# A nanobody against phosphoribosyl-AMP cyclohydrolase

The nanobody covered a broad surface of bacterial phosphoribosyl-AMP cyclohydrolase, running from the target's N-terminal loop across several helices to a set of strands rich in aromatic side chains. All structures and binding changes described here came from a computational model judging predicted interfaces, and none was measured.

Target sequence: MTIGKAFTDKGDFTKAAENHIDTLYAFEAGPVLFKPTKAADAQFRTTREAALSYFVGGNDTYKEDHGFAIHPWTNVRFENTANYIHGDYAVAMGNYFFTQLDGSDVKVEYTFGYIKGQNGKLKINLHHSSVPFSS

Starting nanobody, numbered sequentially along its chain: EVQLQASGGGLVQPGGSLRLSCAASGISLDTLSTSWYRQAPGKQREVVATINQFGIGYYQDSVEGRFTISRDMAKNTVYLQMNSLKPEDTAVYFCNAFSIFIPGMAYWGQGTQVTVSS

Predicted starting complex, target first:
């Protein structure tokens, strides 16, 4: 299976990626507690730069990053297990199943926490992801 | 109510072209990824192309160079331009839309038939 990219304008990609992170994550409201699945050396990504690098790569400070958000995911299925909602804060946990270009799935566990941002919309302030234990 | 409407299928000769559309209502596609899948009779559903929320497209080997995925966020629509069609491309084509960031945001549309006559 060969992956082909159709992206022809790097400037638009970089700005779009920054806009998505700023829209979704509450970096302006305080620390974002982010532990992504595929980070081994710098496993906690609590700054905007570190989180952006995890999702899109291309940052020499975080050489392990290959860009989780630019990996060719073709589908996702969610199996939410539980939510907790109290006032302006919400937490959710469960599984997501990321489908690859070859049709195989990757099972990942999530915990998301959300707070209201400055514009009143919910933004992520907690994101912990892991793979299920295996021996 | 979120709906994805796939359209643009039809009957074409080998070597012909079609453009499929996946139009969304009830949700904006600008923060979502969209994939085109196809299912031929007696076969498993397979992905042919995906475009992520940043506008980067990816293709299955069998269609790379012939198919182009694109999006028009003013129309809230994702397109699949299919050129140099072959009889093997005959299938029902489906689109999805999903988020890798927001749990529960994953949707599928109804299919549109593409038939390439031999």
């Amino acid at each position: 299976m060969t992956i082909g990219k159709a992206f022809t304008d790097k400037g638009d990609f970089t700005k779009a990626a920054e806009n998505h992170i700023d829209t979704l994550y509450a970096f302006e409201a305080g620390p974002v507690l982010f532990k992504p699945t595929k980070a081994a050396d710098a496993q906690f990504r609590t700054t905007r730069e570190a989180a952006l690098s995890y999702f899109v790569g291309g940052n020499d400070t975080y050489k392990e990053d290959h860009g989780f958000a630019i990996h060719p995911w073709t589908n996702v299925r969610f199996e939410n297990t539980a939510n907790y909602i109290h006032g302006d804060y919400a937490v959710a946990m469960g599984n997501y199943f990321f489908t690859q270009l070859d049709g195989s799935d990757v099972k990942v566990e999530y915990t998301f926490g959300y707070i209201k941002g400055q514009n009143g919309k919910l933004k992520i302030n907690l994101h912990h992801s892991s793979v299920p234990f295996s021996s | 109510e979120v709906q994805l409407q796939a359209s643009g299928g039809g009957l074409v000769q080998p070597g012909g072209s079609l453009r499929l559309s996946c139009a969304a209502s009830g949700i904006s596609l600008d923060t979502l990824s969209t994939s085109w899948y196809r299912q031929a009779p007696g076969k498993q559903r397979e992905v042919v192309a995906t475009i992520n929320q940043f506008g980067i497209g990816y293709y299955q080997d069998s269609v790379e160079g012939r198919f182009t995925i694109s999006r028009d966020m003013a129309k809230n629509t994702v397109y699949l331009q299919m050129n140099s069609l072959k009889p093997e491309d005959t299938a029902v084509y489906f689109c999805n839309a999903f988020s890798i960031f927001i749990p529960g945001m994953a949707y599928w549309g109804q299919g549109t038939q593409v038939t390439v006559s031999s």

Each design added substitutions to the baseline, the best binder up to that point.

## The CDR2 and CDR3 loops

In CDR2, Gln53→Pro replaced a residue that lay against target His20 and hydrogen-bonded to it through the backbone. Given this substitution, the binder was predicted to bind about as before, so the baseline stayed. Proline kept the contact without the bond, suggesting that the bond was dispensable.

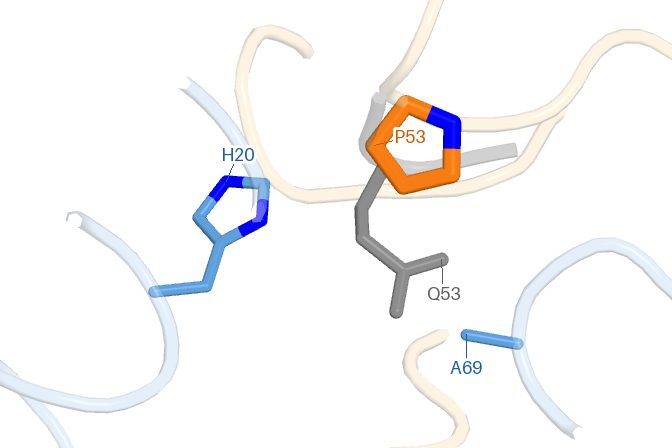
Gln53→Pro near target His20 and Ala69, with the old side chain gray, the new one orange and target residues blue. Here and below, any dashes link polar atoms that lie close in one sampled model; the text follows the consensus of the predictions, so the two can differ.

Phe98→Asp changed a CDR3 ring resting on target Trp73, Thr74, Asn75 and Val76. Relative to the baseline, it made a far poorer predicted binder. No reliable binding arrangement emerged, perhaps because a short, charged side chain was costly to bury where the ring had been.

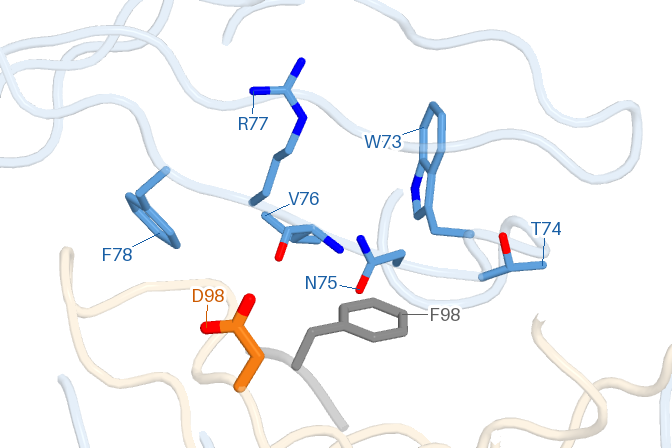
Phe98→Asp beside target Trp73 through Phe78.

Gly55→Thr + Ser99→Tyr altered a CDR2 glycine that grazed target Phe7 and a CDR3 serine that grazed target Val76 and Phe78. The pair greatly weakened modelled binding. Thr55 found no stable partner, while Tyr99 reached target Leu24. Either position may have needed a small residue.

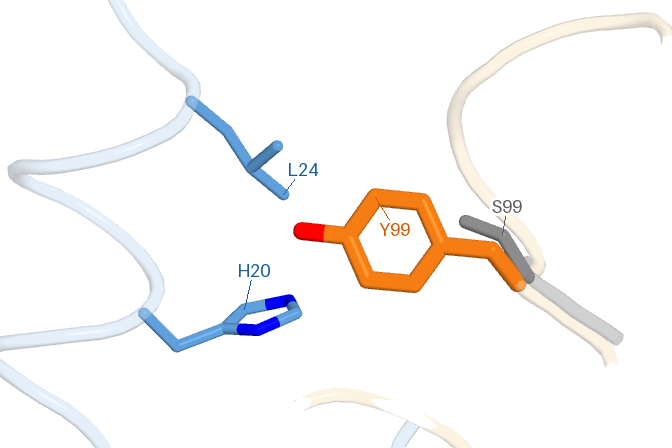
Ser99→Tyr with target His20 and Leu24.

Phe54→Gly removed a CDR2 ring nestled among the target's helices, against Phe13, Ala16, Ala17, His20, Val56, Ala69 and Ile70. The prediction was a large regression. Glycine only brushed target Phe13, probably leaving a mostly hydrophobic pocket empty.

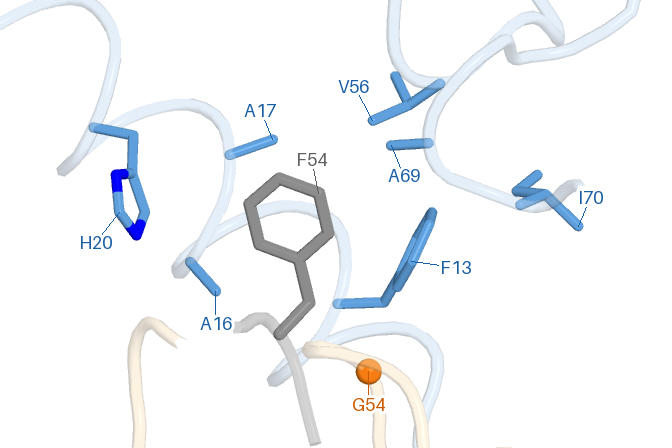
Phe54→Gly among target Phe13, Ala16, Ala17, His20 and Ile70.

Ile56→Val shortened a CDR2 side chain touching target Phe7, Phe13 and Ile70. It yielded a binder computed to be about equivalent to the baseline and was not kept. Valine retained only target Phe13, so the other contacts seemed to contribute little.

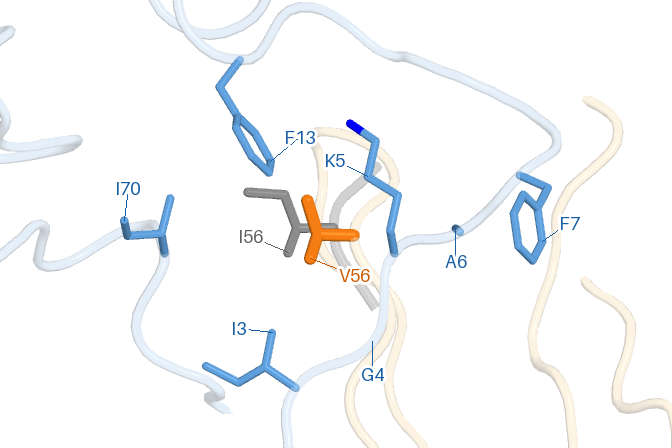
Ile56→Val near target Phe7, Phe13 and Ile70.

Gly57→Pro changed a CDR2 residue that shared a backbone hydrogen bond with target Ala6. With it, the nanobody was expected to bind better, and this design became the baseline. Proline made no lasting target contact, and binder Thr50 and Asp61 also lost hydrogen bonds, although binder Tyr37 gained contact with target Asn75. The contacts did not readily explain the gain; replacing a flexible glycine may have steadied the loop.

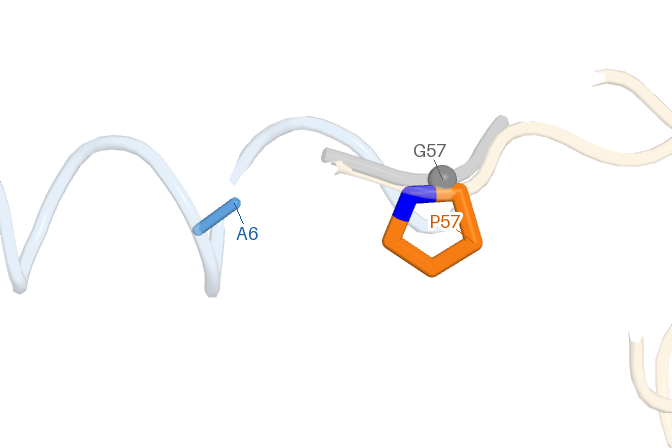
Gly57→Pro beside target Ala6.

## The target's His20 helix and Thr74 strand

Thr31→Tyr + Phe101→Leu replaced a CDR1 threonine on target His20 and a CDR3 ring on target His20, Leu24, Tyr25 and Phe55. Predicted binding roughly matched the baseline, which was retained. Tyr31 kept target His20 and hydrogen-bonded to Thr23, while Leu101 held only target Leu24 and Phe55. A gain and a loss may have cancelled.

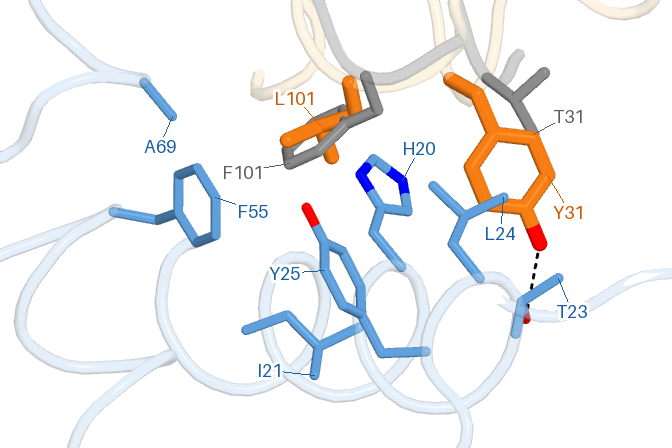
Thr31→Tyr + Phe101→Leu with target His20, Thr23, Leu24, Tyr25 and Phe55.

Phe98→Val put a small, branched side chain in place of the ring spanning target Trp73 through Val76. It sharply weakened predicted binding. Valine reached only target Val76, the nanobody shifted, and binder Ser35 and Tyr37 lost contacts with target Thr74. The ring probably helped seat its neighbours on the strand.

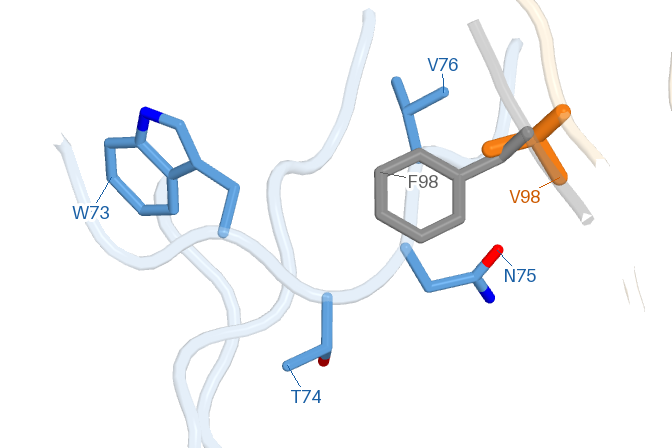
Phe98→Val against target Trp73 through Val76.

Pro57→Glu + Phe101→Tyr exchanged the proline, which had no regular partner, and added a hydroxyl to the ring on target His20, Leu24, Tyr25 and Phe55. The computed result was an improvement, and both substitutions entered the baseline. Glu57 skimmed target Gly4, Lys5 and Ala6. Tyr101 lay against target His20, Leu24 and Phe55 and hydrogen-bonded to that histidine, as did the backbone of binder Asp30. Binder Ile100 and Pro103 also reached target Phe55 and Tyr96, respectively. Adding a polar bond while keeping a ring plausibly helped, but neither substitution was tested alone.

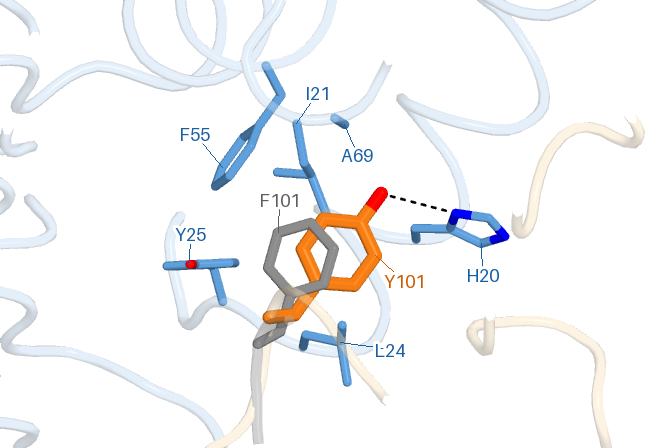
Phe101→Tyr among target His20, Leu24, Tyr25 and Phe55.

Phe98→Leu swapped the ring on target Trp73 through Val76 for a sizeable aliphatic side chain. It yielded a much looser binder in the model. Leucine touched only target Asn75 and Val76, and binder Tyr37 lost its hydrogen bond to target Thr74. Together with aspartate and valine, this suggested that the site needed a broad, flat ring, beyond hydrophobicity alone.

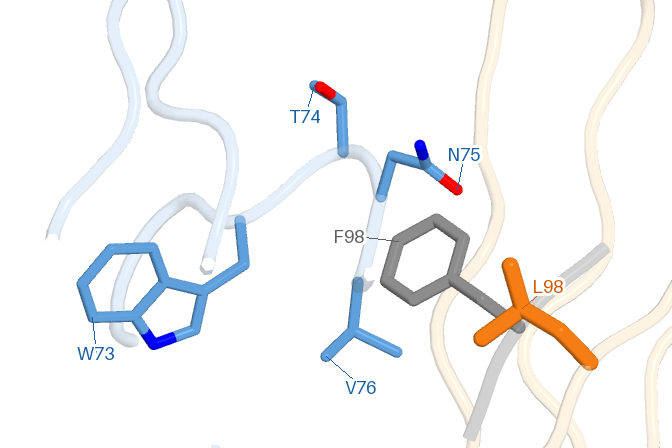
Phe98→Leu against target Trp73 through Val76.

## The target's aromatic strands and the patch around Ile70

Asp30→His + Pro103→Ser changed a CDR1 residue whose backbone bonded to target His20 and a CDR3 proline lying on target Tyr96, Tyr110 and Phe112. Given this pair, the nanobody was predicted to bind worse. His30 merely grazed target His20, while Ser103 met target Phe78, Tyr110 and Phe112 and hydrogen-bonded to Tyr114. The lost backbone bond or a polar group among aromatic rings could have been responsible.

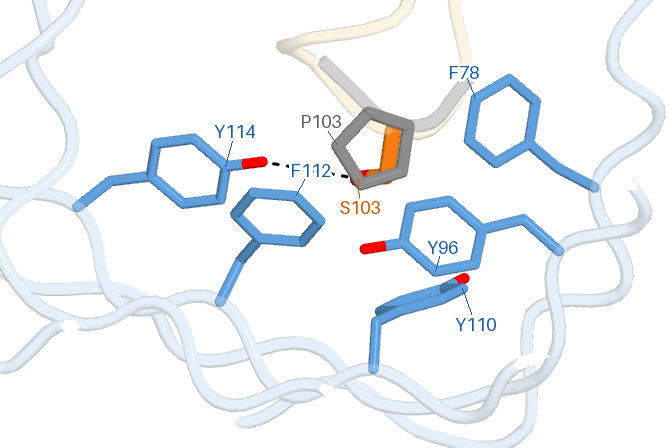
Pro103→Ser with target Phe78, Tyr96, Tyr110, Phe112 and Tyr114.

In CDR3, Asn96→Arg + Ile102→Arg replaced an asparagine bonded to target Asn75 and the Thr74 backbone, and an isoleucine on target Leu24. Against the baseline, this made a poorer predicted binder. Arg96 bonded to target Asn75 and the Val76 backbone, Arg102 made only glancing contacts, and binder Tyr37 lost its hold on the strand. Long, charged side chains may have fitted badly at either site.

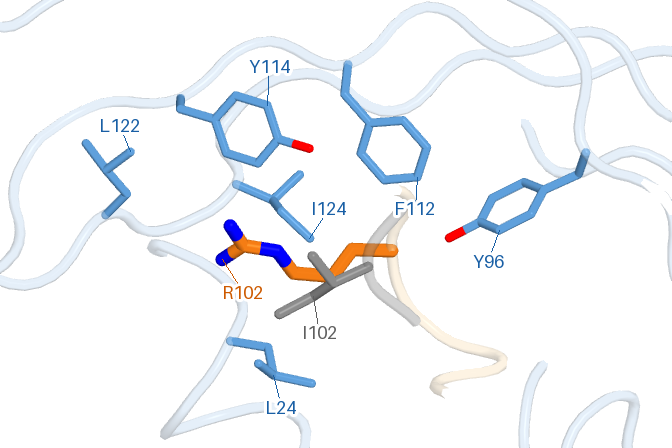
Ile102→Arg near target Leu24, Phe112, Tyr114, Leu122 and Ile124.

Asn52→Leu altered a CDR2 residue in light contact with target Ala69 and Ile70. It weakened computed binding. Leucine settled against target Ile70, but binder Ile100 lost target Phe55, and binder Tyr101 lost its bond to target His20. The local gain apparently came at the expense of CDR3.

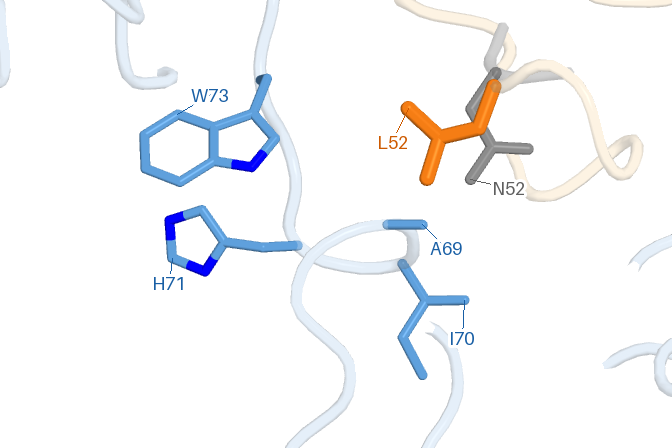
Asn52→Leu beside target Ala69, Ile70, His71 and Trp73.

Ile56→Tyr + Tyr58→Leu changed the isoleucine on target Phe7, Phe13 and Ile70, and a CDR2 tyrosine that touched target Ile3 and Pro72 and bonded to the Ile70 backbone. The model indicated a steep regression. Tyr56 added target Ala69 and Pro72, while Leu58 added target Leu101 but lacked the hydrogen bond. That loss, or crowding at binder position 56, may have outweighed the extra contacts.

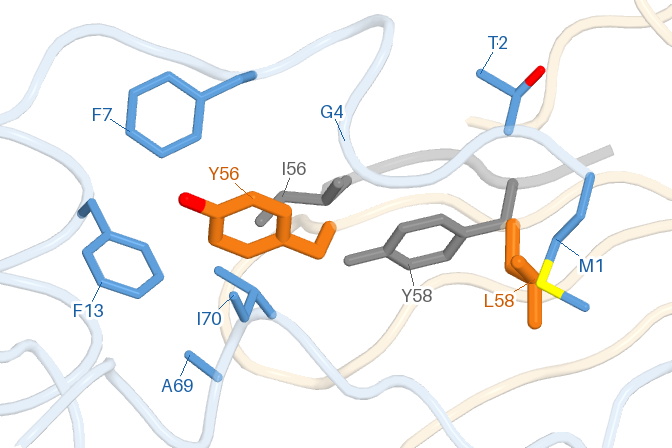
Ile56→Tyr + Tyr58→Leu with target Phe7, Phe13, Ala69 and Ile70.

Ile56→Leu reshaped the same side chain on target Phe7, Phe13 and Ile70. It yielded about the same predicted binding and was not carried forward. Leucine traded target Phe7 for Ala6 and kept the rest. As with valine, a modest aliphatic side chain seemed sufficient.

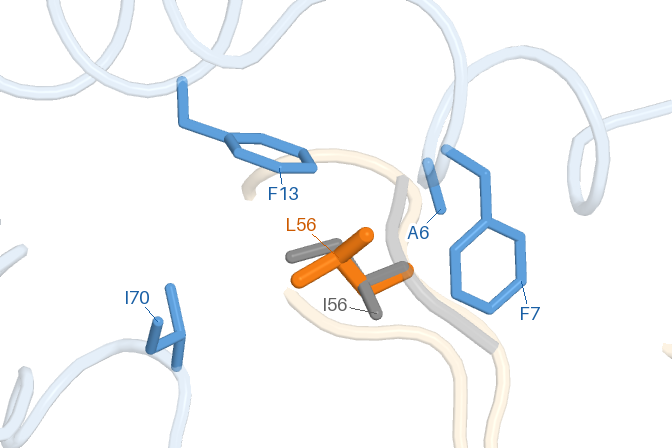
Ile56→Leu near target Ala6, Phe7, Phe13 and Ile70.

## The CDR3 flank and the CDR2 rings

Pro103→Ala + Gly104→Tyr replaced the proline on target Tyr96, Tyr110 and Phe112 and a glycine that skimmed target Phe78. With these substitutions, the nanobody was expected to bind far worse. Ala103 lost target Tyr96, while Tyr104 hydrogen-bonded to target Asn80 and Asn83. Proline and glycine often shape turns, so the pair may have disturbed CDR3's conformation.

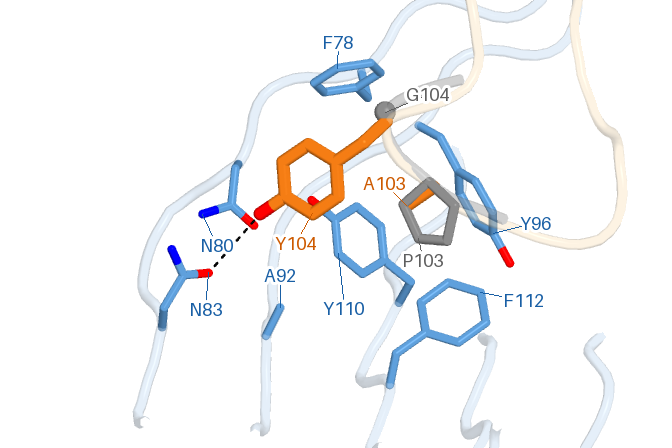
Pro103→Ala + Gly104→Tyr with target Asn80, Asn83, Tyr96, Tyr110 and Phe112.

Tyr58→His + Ala106→Gln changed the tyrosine engaging target Ile3, Pro72 and the Ile70 backbone, and a CDR3 alanine just reaching target Val76. Relative to the baseline, it made a much poorer modelled binder. His58 kept the backbone bond but traded target Ile3 for Leu101. Gln106 bonded to target Asn75 and the Val76 backbone, while binder Tyr37 lost its packing on that strand. Hydrogen bonds apparently could not make up for disturbed packing, though either substitution could have caused the drop.

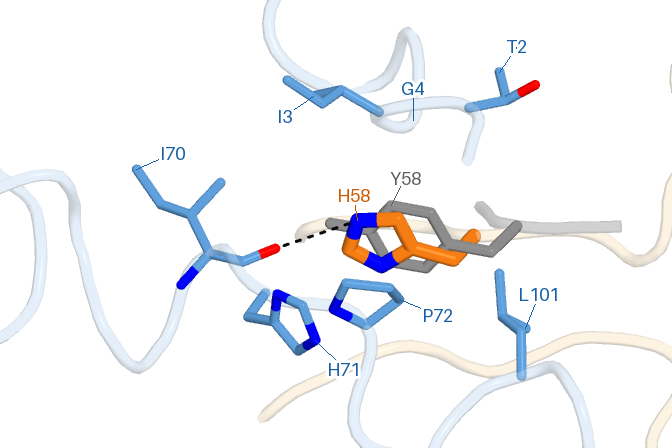
Tyr58→His near target Ile3, Ile70, Pro72 and Leu101.

Phe54→Tyr + Pro103→Val altered the ring in the target's helical pocket and the proline on target Tyr96, Tyr110 and Phe112. The pair left predicted binding about as it was, and the baseline stood. Tyr54 lost target Val56 and Ala69 but hydrogen-bonded to His20, and Val103 touched target Phe78, Tyr110 and Phe112. Both probably preserved enough nonpolar bulk, although opposing effects could have cancelled.

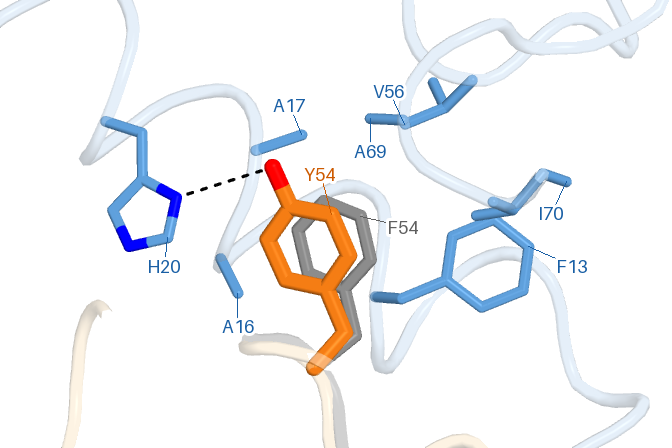
Phe54→Tyr among target Phe13, His20, Val56, Ala69 and Ile70.

## The whole interface

The best design carried Gly57→Glu + Phe101→Tyr relative to the start, having reached glutamate by way of proline. It was predicted to bind better than the starting nanobody, with a confidently modelled interface.

Final sequence: EVQLQASGGGLVQPGGSLRLSCAASGISLDTLSTSWYRQAPGKQREVVATINQFGIEYYQDSVEGRFTISRDMAKNTVYLQMNSLKPEDTAVYFCNAFSIYIPGMAYWGQGTQVTVSS

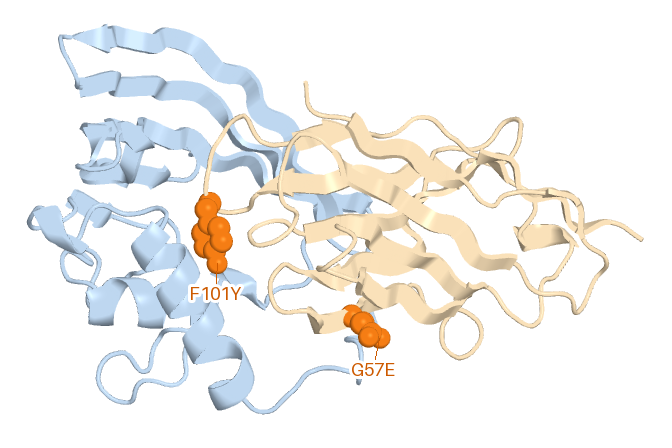
The final complex, with the target pale blue, the binder pale orange and side chains that differ from the start as orange spheres.

The predictions favored two aromatic anchors on the binder: a ring at position 54 in the target's helical pocket, and Phe98 along target Trp73 through Val76, beside the hydrogen bonds from binder Ser35, Tyr37 and Asn96. They also favored proline over glycine at binder position 57, and then Glu57 together with Tyr101, which bonded to target His20. Binder position 56 accepted isoleucine, valine or leucine. Paired substitutions suggested, less firmly, keeping binder Tyr58, a compact nonpolar residue at 103, and small residues at 55, 99 and 104.

The predictions disfavored removing either anchor ring, placing leucine at binder position 52, and introducing arginines together at 96 and 102. Several designs gained hydrogen bonds yet fared worse, so preserving the existing packing appeared to matter more than adding contacts.